Designing a minibinder for an archaeal DUF504 domain-containing protein

How can a small helical binder grip a surface crowded with charges? This site on an archaeal DUF504 domain-containing protein mixes many lysines and arginines with a few glutamates, leucines and a tyrosine. Its polar groups interact well with water, so a binder that covers them must offer something in return.

Target sequence: MAKKLTKALRGKRRWIGCEVVSFQSRSELSEYASNYPLKLYDFEDGKCIFMVRLEDYESIKEGLLNSRIKTVTSSGKIRLVRERMNFTRKPRKR

Starting binder sequence: SSNELFERFARSMDIAELIQLVADLRKEIKEAKSEEERRDNIDEYRIATRVLAEKIAEAAANS

Every structure here is computed, and each outcome is deduced from those models rather than measured. All substitutions are in the three-helix binder, and each trial builds on, and is compared with, the best design so far.

1. What happens with D24L and E36Q? In helix 2, binder D24 rests against target L80 and forms a salt bridge with target R84, while E36 in helix 3 has no lasting contact. Result: Predicted binding is much weaker, and no reliable binding arrangement emerges. Losing the salt bridge is a likely cause, although the two substitutions are not tested separately.

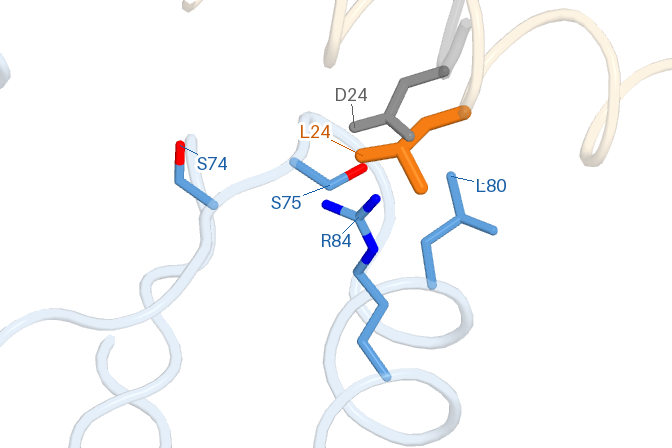
D24L near target S75, L80 and R84, with the old side chain gray, the new one orange and target residues blue. Here and below, any dashes link polar atoms that lie close in one sampled model; the text follows the consensus of the predictions, so the two can differ.

2. How do E17Y and K27F fare in helix 2? Binder E17 pairs with target K61, while binder K27 pairs with target E83 and touches L80. Result: The combination is predicted to be very damaging. The binder cannot be placed with confidence, perhaps because neutral rings cannot replace the two salt bridges.

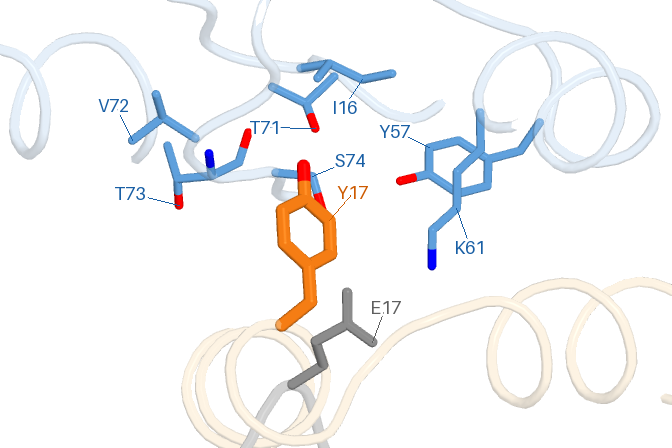
E17Y with nearby target residues, including Y57 and K61.

3. What follows from F9L and E36K? Binder F9, in helix 1, lies against target R14, L54 and Y57, while binder E36 has no regular partner. Result: The modelled interaction gets weaker. L9 touches the same three residues, K36 stays unengaged, and binder S12 gains contact with target E58. These contacts do not explain the decline.

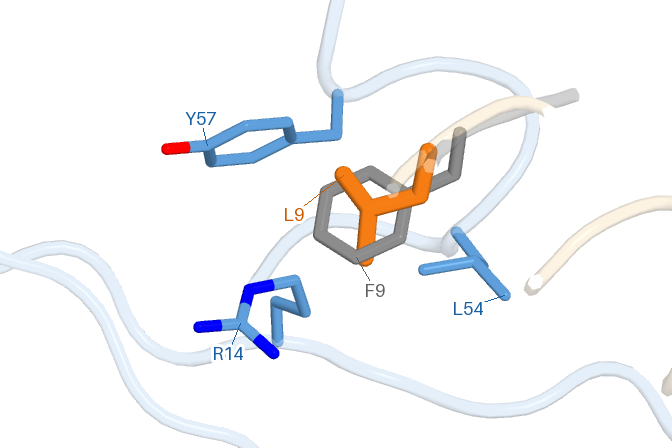
F9L beside target R14, L54 and Y57.

4. What does Q20W do on its own? Binder Q20, in helix 2, lies against target R84. Result: It is expected to reduce affinity sharply, and the model settles on no dependable complex. Tryptophan can stack on arginine, but its large, rigid ring may not fit here.

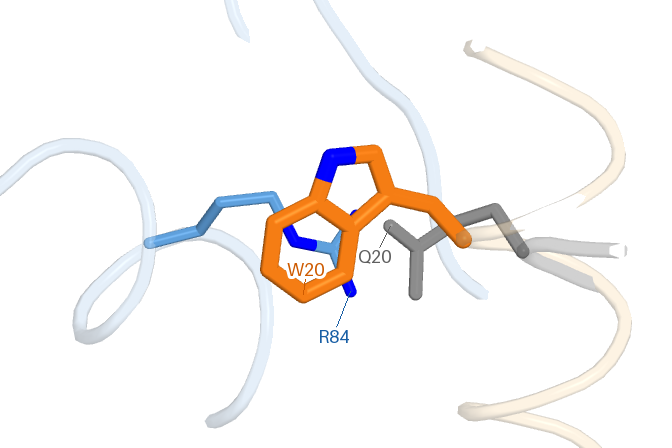
Q20W beside target R84.

5. How does the binder respond to L5A and E28Y? Its L5, in helix 1, touches target L54 and E55, and its E28, in helix 2, touches target K77. Result: The pair is predicted to be harmful. Y28 hydrogen-bonds to target S75 and the backbone of G76 and K77, and lies against G76, K77 and L80. Binder S12 also meets target E58. However, A5 loses its hold, as do binder F6 on target L54 and binder E44 on target K12. The lost packing may outweigh the new hydrogen bonds.

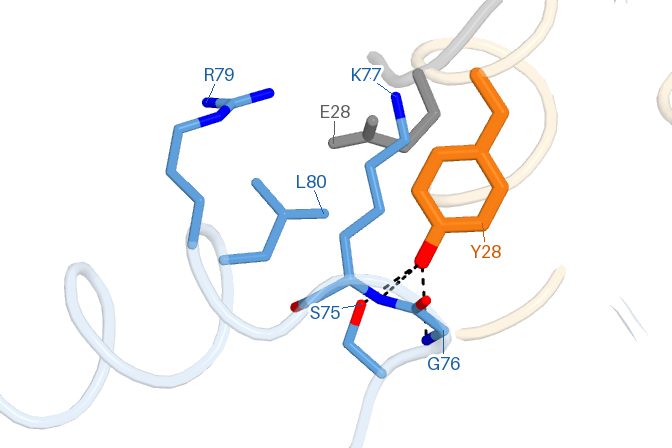
E28Y among target S75, G76, K77 and L80.

6. What if E28Y comes with F6L instead? Binder F6, in helix 1, contacts target K12 and L54, while binder E28 touches target K77. Result: Predicted binding is far weaker, with no trustworthy placement of the binder. Position 6 may need an aromatic ring, though removing an acid beside target K77 could also contribute.

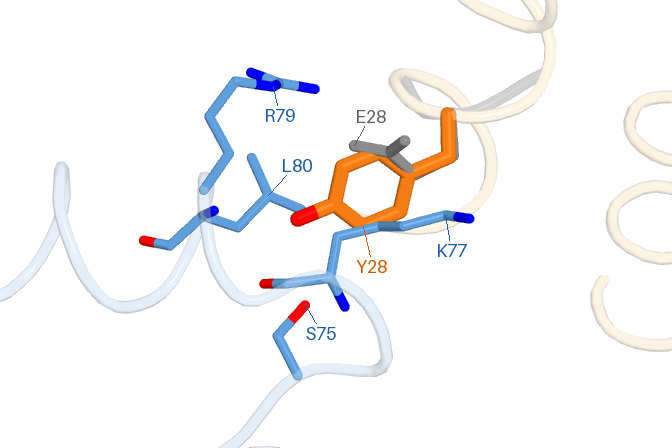
E28Y overlaid on the earlier design's pose, with target S75, K77, R79 and L80.

7. What comes of two charge reversals, E31R and D40R? Binder E31, in helix 2, only grazes target R79, and binder D40, in helix 3, has no consistent contact. Result: They are expected to reduce affinity. R31 lies against the similarly charged target R79, and R40 finds no partner. Binder S12 reaches target E58, but binder K27 and E44 lose their packing against target L80 and K12, respectively. Repulsion from this basic surface is a plausible cause.

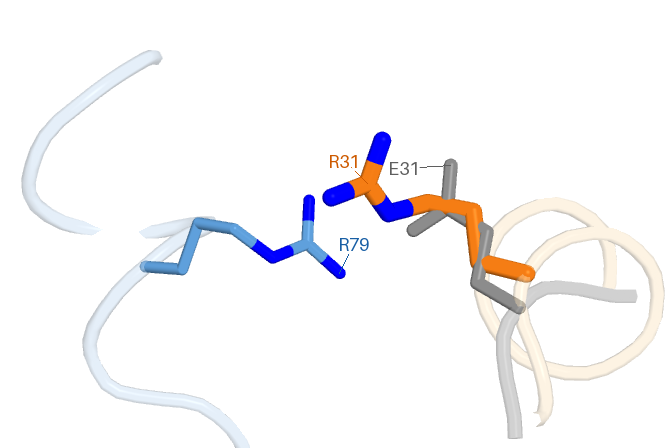
E31R beside target R79.

8. What is the effect of D40W alone? It puts a large ring in helix 3, where binder D40 has no stable partner. Result: The modelled interaction weakens. W40 touches target K7, binder E44 gains a salt bridge to that lysine, and binder S2 hydrogen-bonds to target K12. These gains do not account for the outcome, but the lost negative charge may matter near so many basic residues.

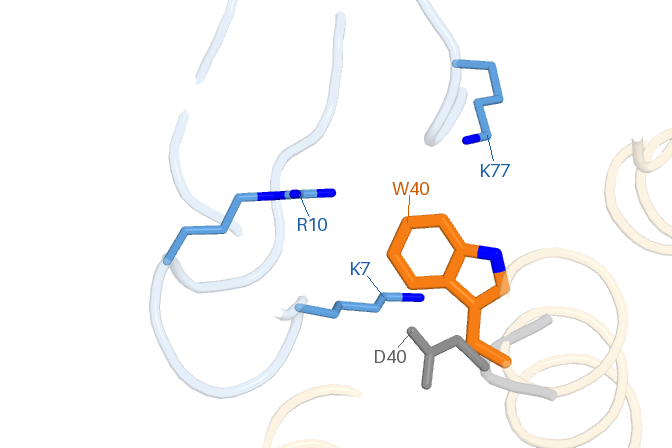
D40W near target K7, R10 and K77.

9. How do F6Y and A53R fare together? Binder F6 rests against target K12 and L54, while binder A53, in helix 3, makes no sustained contact. Result: The pair is predicted to be advantageous, and both substitutions are carried forward. Y6 keeps both contacts, R53 has no partner, and binder S12 meets target E58. Retaining the ring probably preserves the packing, but neither substitution can be credited alone, and the S12 contact also appears in unsuccessful trials.

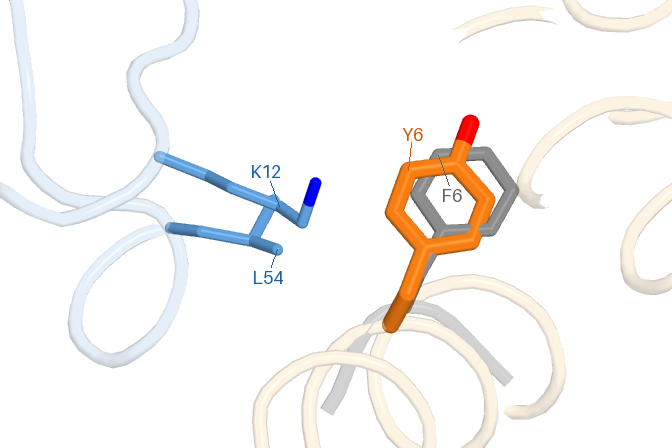
F6Y beside target K12 and L54.

10. What happens with L5S and Q20Y? Binder L5 covers target L54 and E55, and binder Q20 touches target R84. Result: Predicted binding is much weaker. Y20 still touches target R84, but S5 disengages, and binder E37 loses its salt bridge to target K77. As with alanine, a short side chain at position 5 probably gives up useful packing, though the ring at 20 may share the blame.

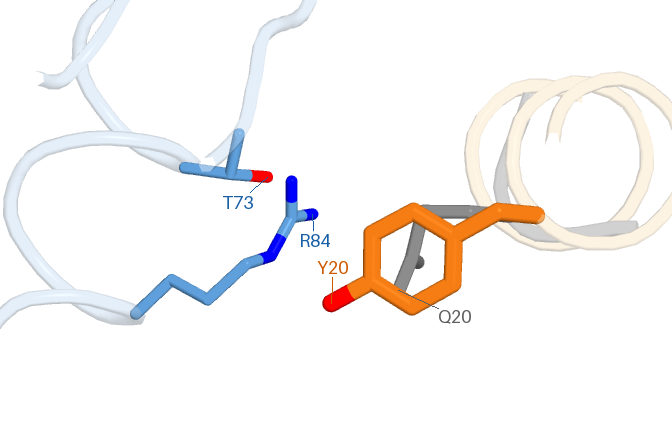
Q20Y near target T73 and R84.

11. What do K27E and E37D bring? Binder K27 touches target L80 and pairs with E83, while sitting near the positive R79. Binder E37, in helix 3, pairs with target K77. Result: They are expected to enhance affinity, and both join the best design so far. E27 still touches target L80, and D37 has no firm contact in this model. Binder D24 gains a hydrogen bond to target S75, and binder E28 meets target G76. Relief of repulsion near target R79 may outweigh the lost salt bridges, although K27E is not isolated.

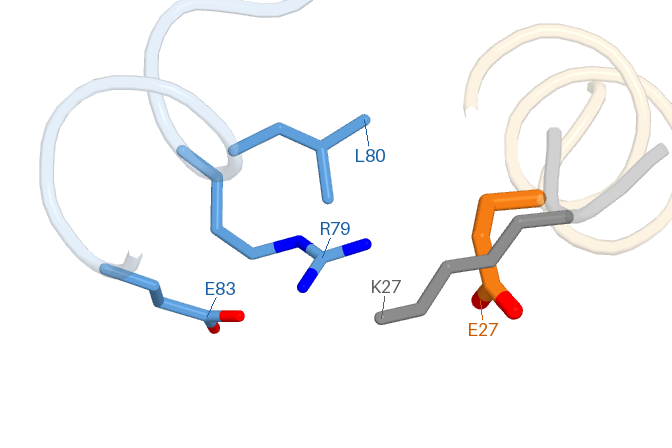
K27E near target R79, L80 and E83.

12. What does F9V do? It places a small, branched side chain where binder F9 contacts target R14, L54 and Y57. Result: Predicted binding is stronger, and V9 is kept. It touches target L54 and Y57 but no longer R14, while binder M13 reaches target Y57 and binder S2 hydrogen-bonds to target K12. Valine may let helix 1 settle more favorably. Smaller is not necessarily better, since leucine fares poorly in trial 3, albeit alongside E36K in an earlier design.

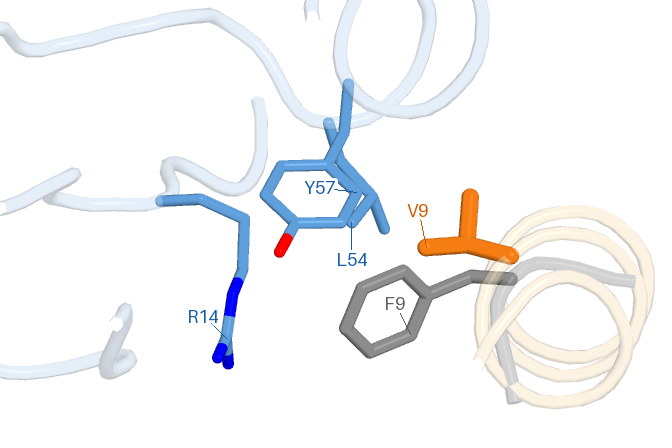
F9V beside target R14, L54 and Y57.

13. How does M13W fare? Binder M13, in the loop after helix 1, now leans on target Y57. Result: It is predicted to be highly damaging, leaving the binder's placement uncertain. Flexible methionine may fit a space that cannot take a rigid double ring.

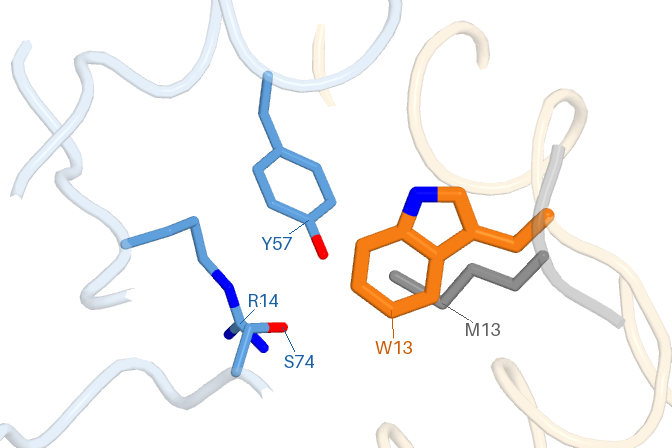
M13W near target R14, Y57 and S74.

14. What follows from L5K and D40R? Binder L5 contacts target L54 and E55, and in the best design so far, binder D40 touches target K7. Result: The modelled interaction gets far weaker, with no convincing arrangement of the complex. The pair removes a hydrophobic side chain and adds positive charge against a basic surface, and either could be responsible.

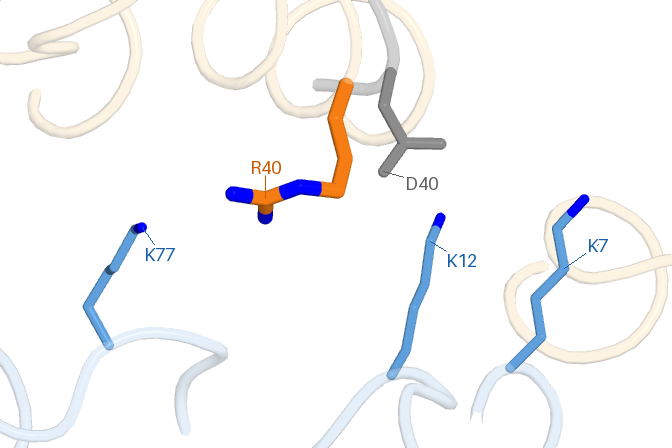
D40R near target K7, K12 and K77.

15. What about L5Y with E44W? Binder L5 sits against target L54 and E55, while binder E44, in helix 3, forms salt bridges with target K7 and K12. Result: The pair is expected to reduce affinity greatly, and the model gives no reliable contacts to inspect. Tryptophan cannot keep those salt bridges, and tyrosine may fit poorly in leucine's place.

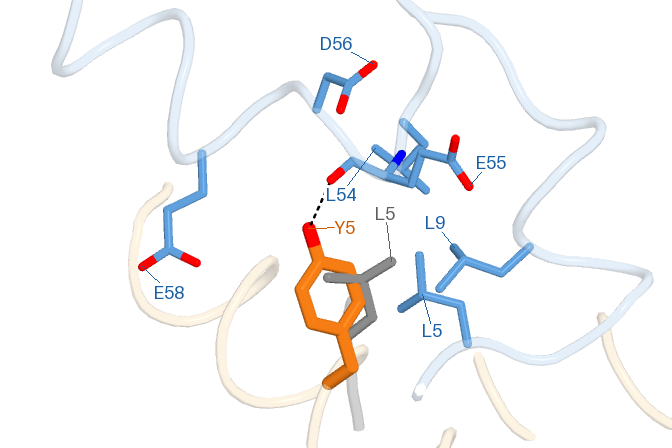
L5Y with nearby target residues, including L54, E55 and E58.

16. What is the effect of L5V and D37W? Binder L5 touches target L54 and E55, and binder D37 now pairs with target R10. Result: The combination is predicted to be very harmful. V5 keeps both neighbors, while W37 touches target K7 in place of the salt bridge. Binder R8 gains a hydrogen bond to the backbone of target E55, but binder S2 and E28 lose their links to target K12 and G76, respectively. The lost charge pair may be the cause, though valine's shorter reach could also matter.

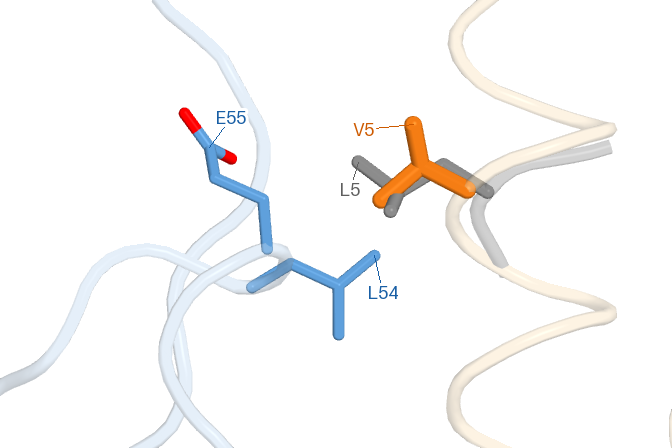
L5V beside target L54 and E55.

The best design overall comes from trial 12 and carries F6Y, F9V, K27E, E37D and A53R. Its complex is modelled with confidence, and its predicted binding is much stronger than that of the starting design.

Final binder sequence: SSNELYERVARSMDIAELIQLVADLREEIKEAKSEEDRRDNIDEYRIATRVLREKIAEAAANS

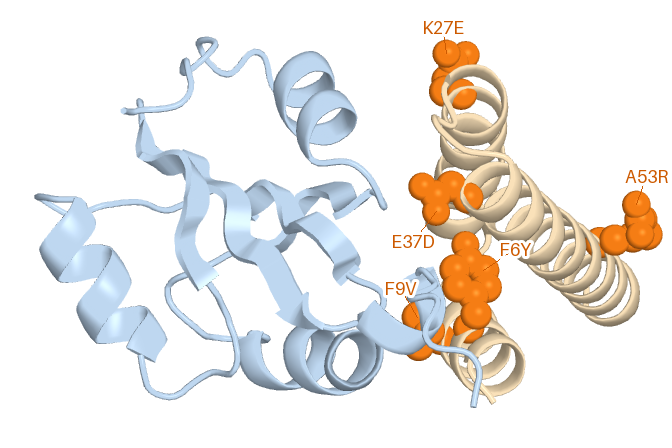
The whole final complex, with the target pale blue, the binder pale orange and side chains that differ from the start as orange spheres.

What does this target want from a binder? The predictions favor hydrophobic cover for target L54 and Y57, supplied by leucine at binder position 5, an aromatic ring at 6, compact valine at 9 and flexible methionine at 13. Every trial replacing L5 fares worse, though each includes a second substitution.

Around that patch, the predictions favor acids facing the target's basic residues. Binder E17 pairs with target K61, D24 with target R84, E31 with target R79, D37 with target R10, and E44 with target K7 and K12, while binder E28 and D40 lie against target K77 and K7. The models argue against positive charge near target R79 or K7, against tryptophan at binder positions 13, 20 and 40, and against trading interface acids for bulky neutral side chains, even when these add contacts.